# Editing an antibody Fv against the exosome component CSL4

A lysine, with its long, flexible side chain and positively charged tip, sits on a strand of the target, the exosome complex component CSL4 homolog (exos-1) of Caenorhabditis elegans. Shortly before it in the chain come a leucine and an arginine in a loop, and then a phenylalanine.

Target sequence: MLAETLVAPGDKVLDAIGEYRMGKGLYEANRRIFASVAGFVNVYGFRDKSDNLVQVIEVRRSEDQLDNELLPFHGAIVTAKVMAVGLRFAKCDIISIGDKVYKKRFSALLPKKKLRPLEPELSEPFKNFVRPNDYILAKVCEDAEIKDKFVLSIAEDELGVVLCRGRFGEPMQKVDWNTVVSTRTGKTEPRKMAKVPQKCTLPTQSVA

Starting antibody Fv: VH: EVQLVQSGAEVKKPGESLKISCKASGYSFTSYWIGWVRQMPGKGLEWMGIIYPGDSDTNYAGKFKDQVTISADKSISTAYLQWSSLKASDTAMYYCARFSDYLTGYFDLWGQGTLVTVSS VL: DIQMTQSPSSLSASVGDRVTITCRASQSISSYLNWYQQKPGKAPKLLIYAASSLQSGVPSRFSGSGSGTDFTFTISSLQPEDIATYYCQQSYSTPYTFGQGTKVEIK

Predicted structure:
């Protein structure tokens, strides 16, 4: 529910910033995070100069769009929506690269063997990792056999689900790296959650 | 119309090779798994293996691994089950079926079956 | 491999009777359980997927329930055309094994 959710100024976005960096369109009050503008919630990632993955949450106006001058490329960190989950792969749409949201969606595949490192035959169901309508932080990679679609990986600990909804469309909250909980029912579901590798020590990076 | 049409019945001798076919029509062949199910005379259903025609990835049940070959030709929307050397114990009805793996996974479309008889 | 055990192996019942078939998995399979009907001389037909979801075009007298290891398939009022063998199948982990089947006959 959070991603592409329309929010108004004063709407609560998060109970705590946690390990995200606060992006534009948000403010903190009483340790909670609120929208400062009307728009859509977005989460994106990028690697800094030290090759650390940084995850940013923001509220983005609907008119902010990327001209499609920069195609997804090998090694890029993208945000994608899971459209369908199969036996061997999930079908995804790439919606943004870094802080830039594309005007159009690019079709991509997330192979089962790209869900965790060095495990070419996972015994667990695909749904324990991602589900339809999840938003994932992923790396674009190459595949010798798949030439006409982008291929994604969430094998790195910092990659995986960043936003998801429960069976009633409600936002889910991260419990730990492999579990989310419904804000409505209190029931848990498995996911491969993106681990946030960078965290602000004491609040010096609030966006005002 | 959405269907799977299998090749006709076969009568073979032990040691002979055989390749039976399953032709798909009416849907995107490369977007669904195709599985093979054996039914020996008077017996139940046995899951043999499955192929994703989009990239030819396969998965076999252990008892059938190295006993049969599952393949697909996406240019003619056809899946195959193949033996290099048949045994009398291979006498059975063989079904192909489309496996939808979007949710929990299930065989939602079945071929009519191919009877294979292996006798000396 | 996950073993699927159906009970009973066969049954006879009268038209209009409630028929219950059980399927037990050797480990938890969540709700990854399908039910198929096979009439004599015909290919199997999907009736129920995801333990309890009725496939399109299947009469409402057919139902399924359960999760984890114990599953139940029910025909609420047996009809003459329901003479068949019924199979459960797990789709949790490959190989996606079938139960041994339950033959249903009319008295």
């Amino acid at each position: 529910m959070l991603a592409e959710t329309l929010v108004a100024p004063g709407d609560k976005v998060l109970d705590a910033i946690g390990e995200y960096r606060m992006g534009k369109g948000l403010y903190e009050a009483n340790r909670r995070i609120f929208a400062s503008v009307a728009g859509f919630v977005n989460v994106y990632g990028f690697r800094d100069k030290s090759d650390n993955l940084v995850q940013v949450i923001e509220v983005r106006r609907s008119e902010d769009q990327l001209d499609n001058e920069l195609l997804p490329f090998h090694g890029a960190i993208v945000t994608a929506k899971v459209m369908a989950v199969g036996l061997r792969f999930a079908k995804c749409d790439i919606i943004s690269i870094g802080d830039k949201v594309y005007k159009k969606r690019f079709s991509a595949l997330l192979p089962k063997k790209k869900l965790r490192p060095l495990e070419p035959e996972l015994s667990e169901p695909f749904k324990n990792f991602v589900r339809p309508n999840d938003y994932i932080l992923a790396k674009v990679c190459e595949d010798a056999e798949i030439k006409d679609k982008f291929v994604l990986s969430i094998a790195e600990d910092e990659l995986g689900v960043v936003l998801c909804r429960g069976r009633f469309g409600e936002p889910m909250q991260k419990v730990d790296w492999n579990t989310v909980v419904s804000t409505r029912t209190g029931k848990t579901e498995p996911r491969k959650m993106a681990k946030v590798p960078q965290k602000c020590t004491l609040p010096t990076q609030s966006v005002a | 119309e959405v269907q799977l049409v299998q090749s006709g019945a076969e009568v073979k001798k032990p040691g002979e090779s055989l390749k039976i076919s399953c032709k798909a029509s009416g849907y995107s062949f490369t977007s669904y798994w195709i599985g093979w199910v054996r039914q020996m005379p008077g017996k139940g259903l046995e899951w043999m293996g499955i192929i994703y025609p989009g990239d030819s990835d396969t998965n076999y049940a252990g008892k059938f691994k190295d006993q049969v070959t599952i393949s697909a030709d996406k240019s003619i929307s056809t899946a195959y089950l193949q033996w290099s050397s048949l045994k009398a114990s291979d006498t059975a009805m063989y079904y192909c079926a489309r496996f939808s793996d979007y949710l929990t996974g299930y065989f939602d479309l079945w071929g009519q079956g191919t009877l294979v008889t292996v006798s000396s | 491999d996950i073993q699927m055990t159906q009970s009973p192996s066969s049954l006879s019942a009268s038209v209009g009777d409630r028929v219950t078939i059980t399927c037990r998995a050797s480990q938890s399979i969540s709700s990854y359980l399908n039910w198929y009907q096979q009439k004599p001389g015909k290919a199997p037909k999907l009736l129920i997927y995801a333990a309890s979801s009725l496939q399109s075009g299947v009469p409402s007298r057919f139902s399924g329930s359960g999760s984890g290891t114990d599953f139940t398939f029910t025909i609420s009022s047996l009809q003459p055309e329901d003479i068949a063998t019924y199979y459960c199948q797990q789709s949790y982990s490959t190989p996606y094994t079938f139960g041994q089947g339950t033959k249903v006959e009319i008295k």

Binder residues are marked HC for the heavy chain or LC for the light chain, and numbering is sequential along each chain. Every structure and outcome described here was computed, and none has been tested in the laboratory. Each mutant was compared with the best design at that point, called the parent sequence. The first parent had no reliably predicted position on the target.

## 1. HC positions 33, 57, 101 and 102

The first mutant changed HC Trp33 to Ile, HC Asp57 to Tyr, HC Asp101 to Asn and HC Tyr102 to Leu, and it fared as poorly in silico as the parent sequence. The edits spanned all three heavy-chain binding loops and removed two negative charges. Neither design could be placed with confidence, so contacts offered no explanation. The starting sequence was retained.

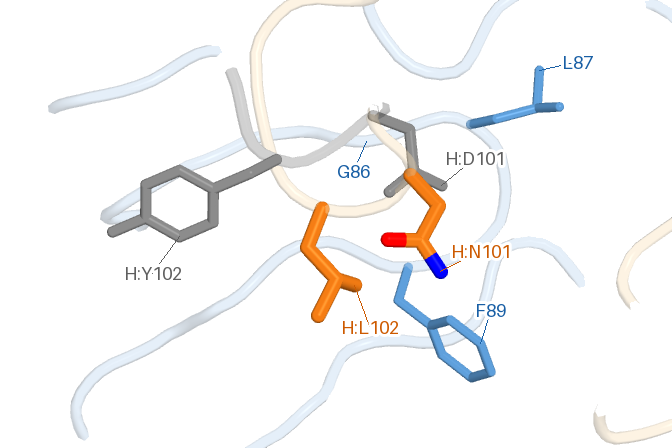
HC Asp101 to Asn and HC Tyr102 to Leu near target Gly86, Leu87 and Phe89, with the old binder laid onto the new pose, old side chains gray, new ones orange and target residues blue. The close-ups each come from a single predicted structure, whose polar contacts are dashed; a bond that most other predictions lack is treated as absent in the text.

## 2. HC positions 33 and 57, LC position 92

Changing HC Trp33 to Asp, HC Asp57 to Glu and LC Tyr92 to Met left the prediction equally poor. Trading aromatic rings in CDR-H1 and CDR-L3 for an acid and a flexible nonpolar chain produced no dependable binding mode, and the edits were dropped.

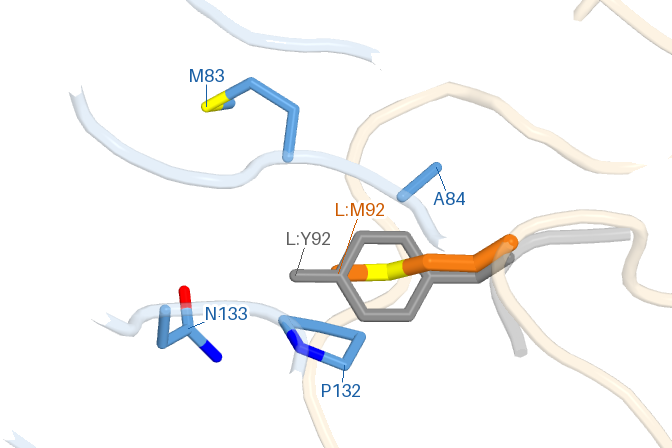
LC Tyr92 to Met near target Met83, Ala84, Pro132 and Asn133, with the old binder overlaid on the new pose.

## 3. HC positions 100, 102, 103 and 104

With HC Ser100 to Tyr, HC Tyr102 to Asp, HC Leu103 to Asp and HC Thr104 to Tyr, predicted affinity rose sharply. The model now settled on a pose, yet the edited CDR-H3 residues did little in it directly. HC Asp103 grazed target Lys149, and the others made no consistent contact.

Unedited residues were more engaged: HC Phe99 lay against target Leu87, and HC Asp57 formed a salt bridge with target Lys112. The edits may have reshaped the loop so that its neighbors could reach the target, although none could be credited individually. This mutant became the parent sequence.

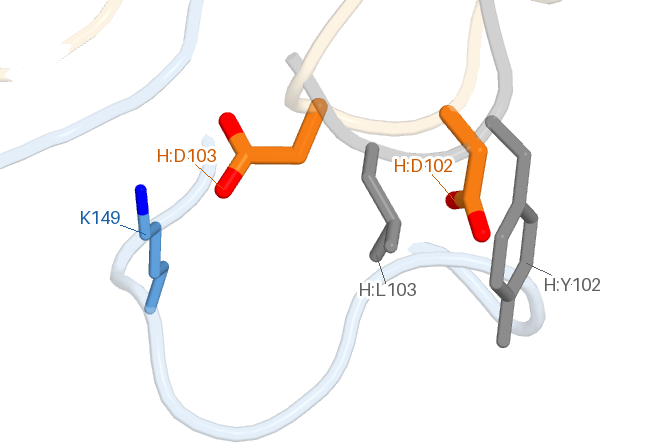
HC Tyr102 to Asp and HC Leu103 to Asp near target Lys149, with the old binder overlaid on the new pose.

## 4. HC positions 99 and 103

The combination of HC Phe99 to Tyr and HC Asp103 to Ser was strongly disfavored by the calculation. In the parent, HC Phe99 had met target Leu87 and HC Asp103 had brushed target Lys149, whereas the mutant had no reliable placement. A hydroxyl added beside a nonpolar leucine may have been costly to bury, or the serine may have altered the loop. Neither edit was kept.

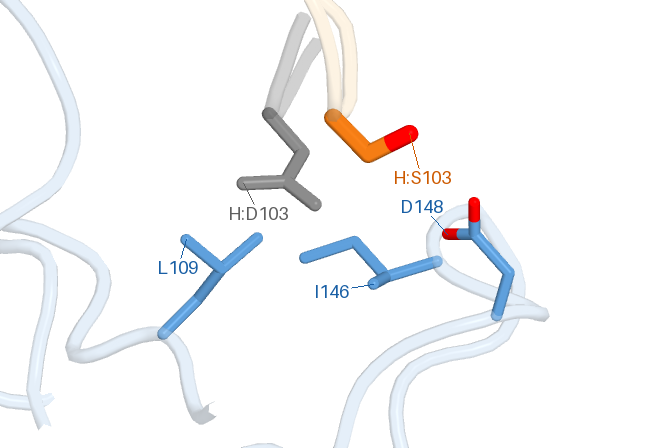
HC Asp103 to Ser near target Leu109, Ile146 and Asp148, with the old binder overlaid on the new pose.

## 5. HC positions 102 and 103, LC position 30

After the edits HC Asp102 to Ser, HC Asp103 to Tyr and LC Ser30 to Asp, predicted affinity stayed about level. The larger HC Tyr103 rested against target Leu109 and Lys149, HC Ser102 lightly touched target Phe89, and LC position 30 remained uninvolved. Elsewhere, HC Asp101 reached target Leu87 and LC Tyr96 reached target Gly86. The extra contact brought no clear advantage, and the parent sequence stood.

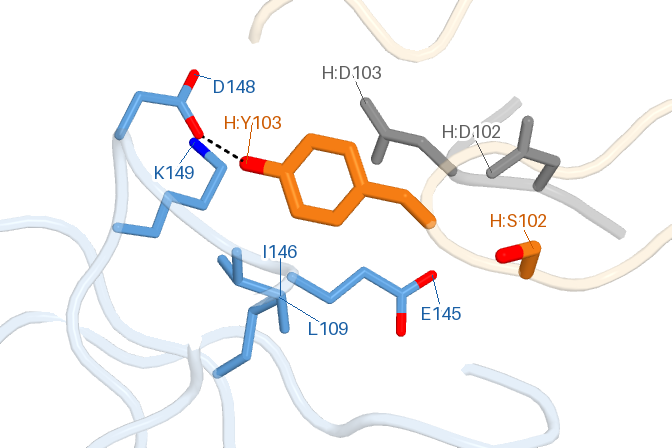
HC Asp103 to Tyr and HC Asp102 to Ser near target Leu109, Asp148 and Lys149.

## 6. HC positions 102, 103 and 105, LC position 93

The mutant carrying HC Asp102 to Asn, HC Asp103 to Tyr, HC Gly105 to Ser and LC Ser93 to Glu was expected to be a much stronger binder. The pose shifted, and CDR-H3 gathered around target Lys91. From previously idle positions, HC Asn102 made a backbone hydrogen bond with this lysine and HC Ser105 also hydrogen-bonded to it. The unedited HC Asp101 added a salt bridge. HC Tyr103 lay against target Lys91, Ser107 and Lys149 and hydrogen-bonded to target Asp93. Tyrosine suits such a patch because its ring can cover the hydrocarbon stems of lysines while its hydroxyl meets an acid.

In exchange, LC position 93 lost its contacts with target Ala84 and Val85, LC Tyr92 left target Lys91, and the salt bridge to target Lys112 disappeared. Since HC Tyr103 had brought no net gain in mutant 5, the benefit probably depended on the combination. All four edits entered the parent sequence.

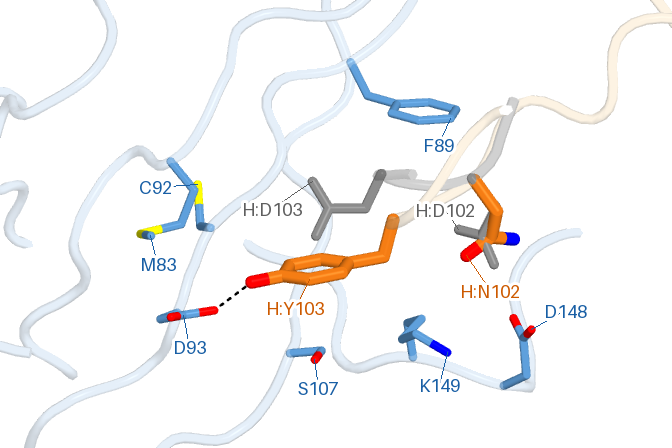
HC Asp103 to Tyr and HC Asp102 to Asn near target Phe89, Asp93, Ser107, Asp148 and Lys149, with the old binder overlaid on the new pose.

## 7. LC positions 91, 93 and 94

Together, LC Ser91 to Glu, LC Glu93 to Asp and LC Thr94 to Tyr were predicted to impair binding severely. These CDR-L3 positions had made faint contact at most. Now LC Glu91 formed a salt bridge with target Lys91, LC Asp93 formed another with target Lys127, and LC Tyr94 covered target Leu87, while HC Phe99 lost its hold on that leucine.

The new contacts did not explain the decline. Possibly the tyrosine displaced better packing, or the ion pairs failed to repay the cost of shedding water. The edits were discarded.

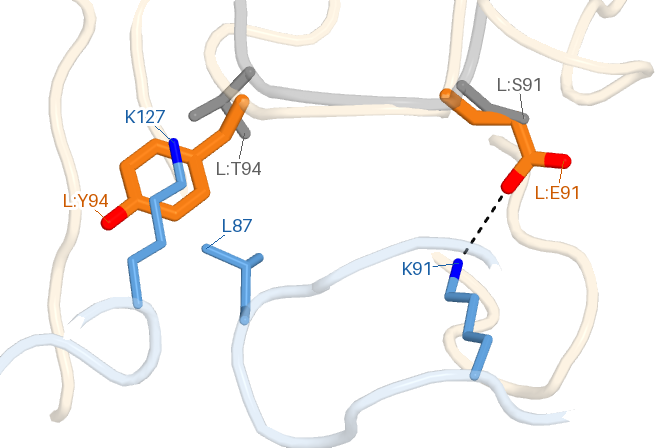
LC Thr94 to Tyr and LC Ser91 to Glu near target Leu87, Lys91 and Lys127.

## 8. HC position 105, LC positions 91 and 93

With HC Ser105 to Gly, LC Ser91 to Glu and LC Glu93 to Ser, predicted affinity fell steeply. The binder's position became uncertain. Glycine lacks the hydroxyl that HC Ser105 could offer target Lys91 and also makes a loop more flexible. However, LC Glu91 was shared with mutant 7 and might have contributed too. The parent sequence was unchanged.

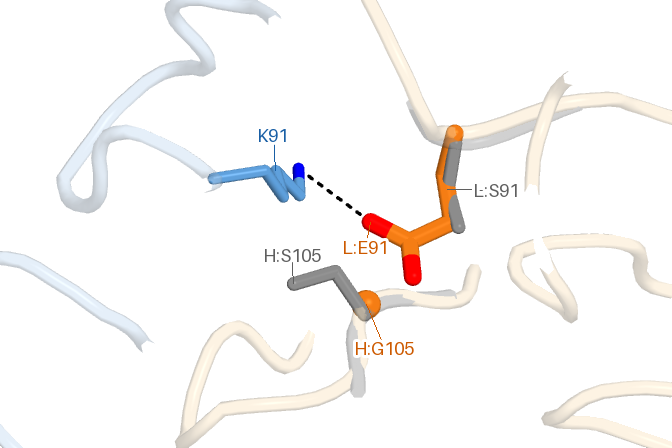
LC Ser91 to Glu and HC Ser105 to Gly near target Lys91, with the old binder overlaid on the new pose.

## 9. HC positions 101 and 104, LC position 91

A mutant with HC Asp101 to Glu, HC Tyr104 to Phe and LC Ser91 to Glu roughly matched the parent sequence in silico. HC position 101 gave up its salt bridge to target Lys91 and instead nestled against target Leu87, Arg88 and Phe89, hydrogen-bonding to their backbone. LC Glu91 paired with the lysine, which HC position 104 still only skimmed. HC Tyr103 replaced HC Asn102 in backbone bonding to target Lys91, and HC Asp57 lost a salt bridge to target Arg88.

LC Glu91 was thus tolerable in this setting, perhaps because gains and losses cancelled. Nothing was carried forward.

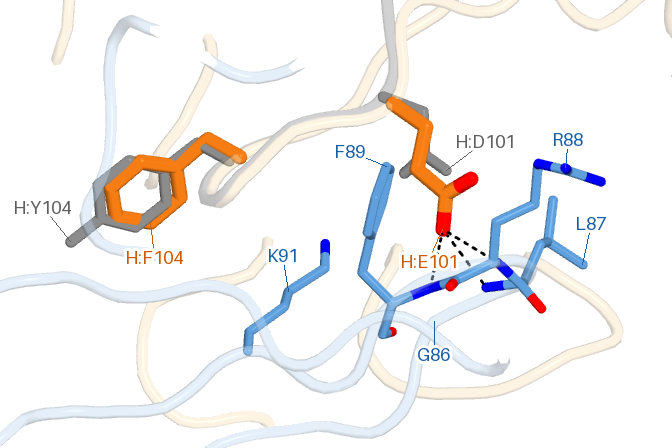
HC Asp101 to Glu and HC Tyr104 to Phe near target Leu87, Arg88, Phe89 and Lys91.

## 10. HC positions 102, 103 and 105

Changing HC Asn102 to Asp, HC Tyr103 to Ser and HC Ser105 to Gly gave a mutant that greatly underperformed in silico. All three parent residues had engaged target Lys91, and without them no trustworthy pose emerged. This supported their importance as a group without separating their contributions. The parent sequence was kept.

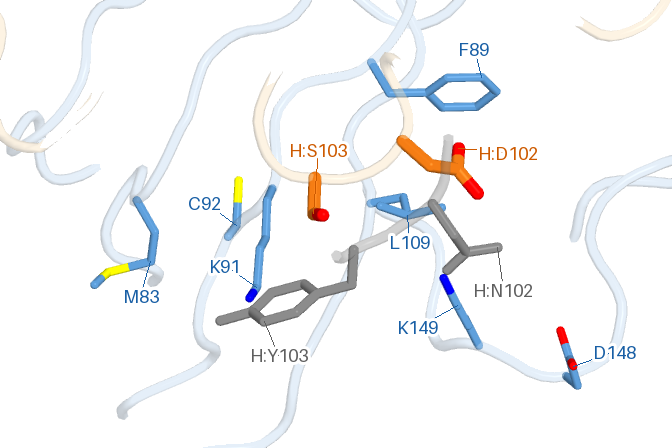
HC Tyr103 to Ser and HC Asn102 to Asp near target Phe89, Lys91, Asp148 and Lys149.

## 11. HC positions 104 and 109

The calculation was largely indifferent to HC Tyr104 to Phe with HC Leu109 to Tyr. Either ring at HC position 104 made only glancing contact with target Lys91, suggesting that the hydroxyl was dispensable, and HC position 109 had no lasting contact before or after. HC Tyr100 gained a hydrogen bond to target Asp148 and HC Tyr103 reached target Cys92, but HC Phe99 slipped off target Leu87. The edits were not adopted.

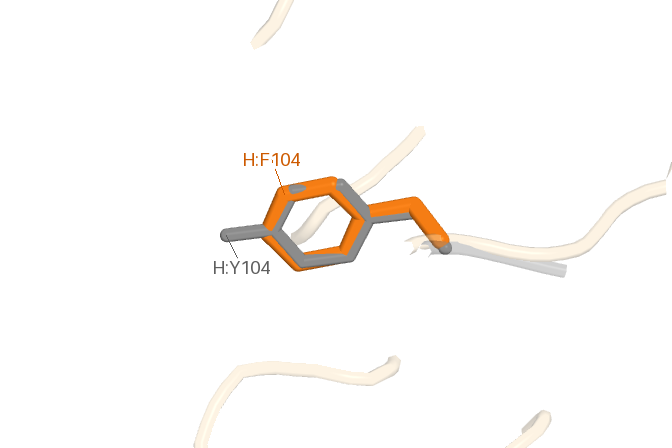
HC Tyr104 to Phe, with no target residue close enough to be drawn.

## 12. HC position 101, LC position 32

HC Asp101 to Glu and LC Tyr32 to Phe were together predicted to improve binding. As in mutant 9, HC Glu101 left target Lys91 and settled against target Leu87, Arg88 and Phe89, here hydrogen-bonding to the backbone of the first two. Glutamate's extra methylene plausibly let its carboxylate reach the loop's amide groups. HC Tyr103 also gained a backbone hydrogen bond to target Lys91.

LC Phe32 kept the tyrosine's contacts with target Met83, Ala84 and Lys91, a setting that can suit a nonpolar ring. Neither edit was tested alone, and both joined the parent sequence.

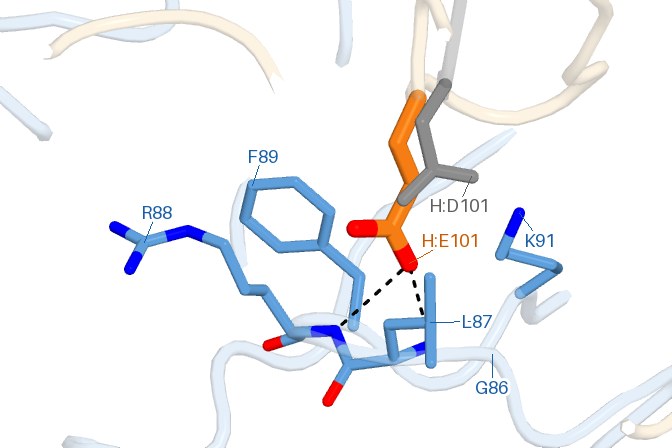
HC Asp101 to Glu near target Gly86, Leu87, Arg88, Phe89 and Lys91.

## 13. HC position 52

The single edit HC Tyr52 to Glu was expected to give a slightly weaker binder. The CDR-H2 tyrosine had leaned on target Arg88, and glutamate replaced that packing with a salt bridge. HC Ser31 gained a backbone hydrogen bond to the arginine and HC Tyr103 reached target Leu109, but HC Asn59 and LC Thr94 both withdrew from target Leu87. The charge pair apparently did not quite make up for the lost packing, so the tyrosine stayed.

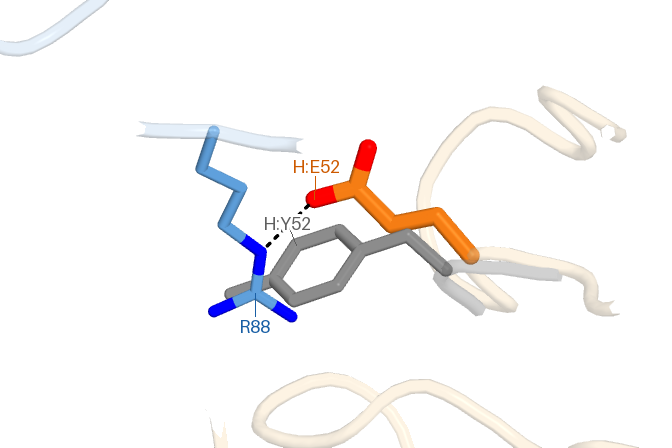
HC Tyr52 to Glu beside target Arg88.

## 14. HC positions 59 and 101

HC Asn59 to Met with HC Glu101 to Trp was heavily disfavored by the calculation. Both parent residues had touched target Leu87, and the mutant could not be placed reliably. Tryptophan is bulky and cannot accept hydrogen bonds as a carboxylate does, which offered a likely explanation, though the methionine could not be excluded. Both edits were rejected.

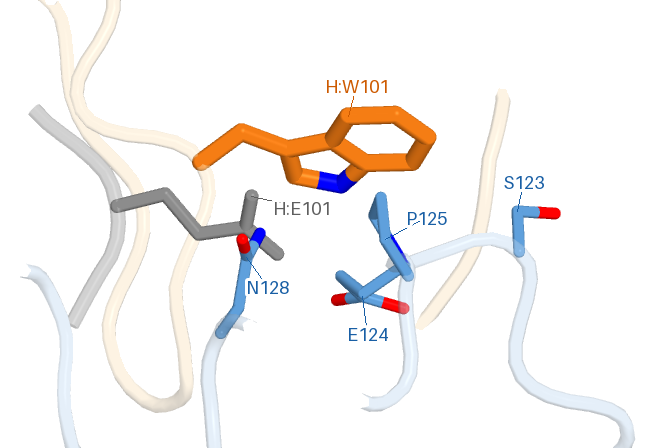
HC Glu101 to Trp near target Ser123, Glu124, Pro125 and Asn128, with the old binder overlaid on the new pose.

## The resulting design

Mutant 12 was the best overall. It far outperformed the starting sequence in silico and had a confidently predicted interface. Its net edits were HC Ser100 to Tyr, Asp101 to Glu, Tyr102 to Asn, Leu103 to Tyr, Thr104 to Tyr and Gly105 to Ser, together with LC Tyr32 to Phe and LC Ser93 to Glu.

Final sequence: VH: EVQLVQSGAEVKKPGESLKISCKASGYSFTSYWIGWVRQMPGKGLEWMGIIYPGDSDTNYAGKFKDQVTISADKSISTAYLQWSSLKASDTAMYYCARFYENYYSYFDLWGQGTLVTVSS VL: DIQMTQSPSSLSASVGDRVTITCRASQSISSFLNWYQQKPGKAPKLLIYAASSLQSGVPSRFSGSGSGTDFTFTISSLQPEDIATYYCQQSYETPYTFGQGTKVEIK

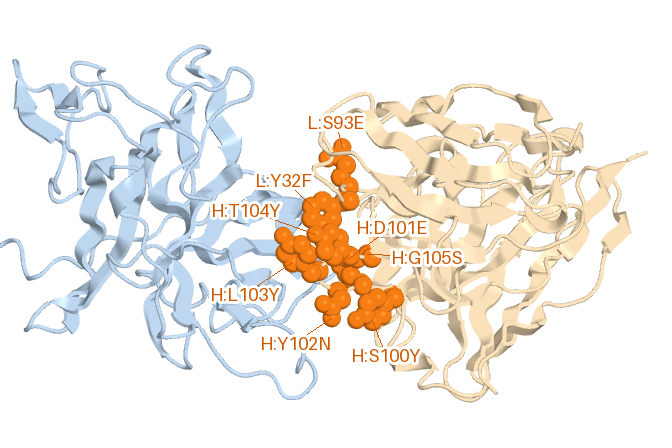
The whole final complex, with the target pale blue, the binder pale orange and side chains that differ from the start shown as orange spheres.

## What this target wants from a binder

Around target Lys91, the predictions favored hydrogen-bonding partners and aromatic rings: asparagine at HC 102, serine at HC 105, and tyrosine at HC 103, which also reached target Asp93. Nearby, LC Phe32 covered target Met83 and Ala84, and LC Tyr92 met target Ala84 and Pro132.

At the target's Leu87 and Arg88 loop, they favored glutamate at HC 101 to meet the backbone, with close packing around the side chains. HC Trp33, Ile50, Asn59 and Phe99 and LC Thr94 and Tyr96 surrounded the leucine, while an aromatic ring at HC 52 suited the arginine slightly better than an acid.

The calculations disfavored mutants containing tyrosine at HC 99, tryptophan at HC 101, serine at HC 103 or a return to glycine at HC 105, although each came with other edits. They also argued against adding acids merely to pair with the target's positive charges, since mutants with new salt bridges from LC 91, LC 93 or HC 52 never surpassed their parent sequence.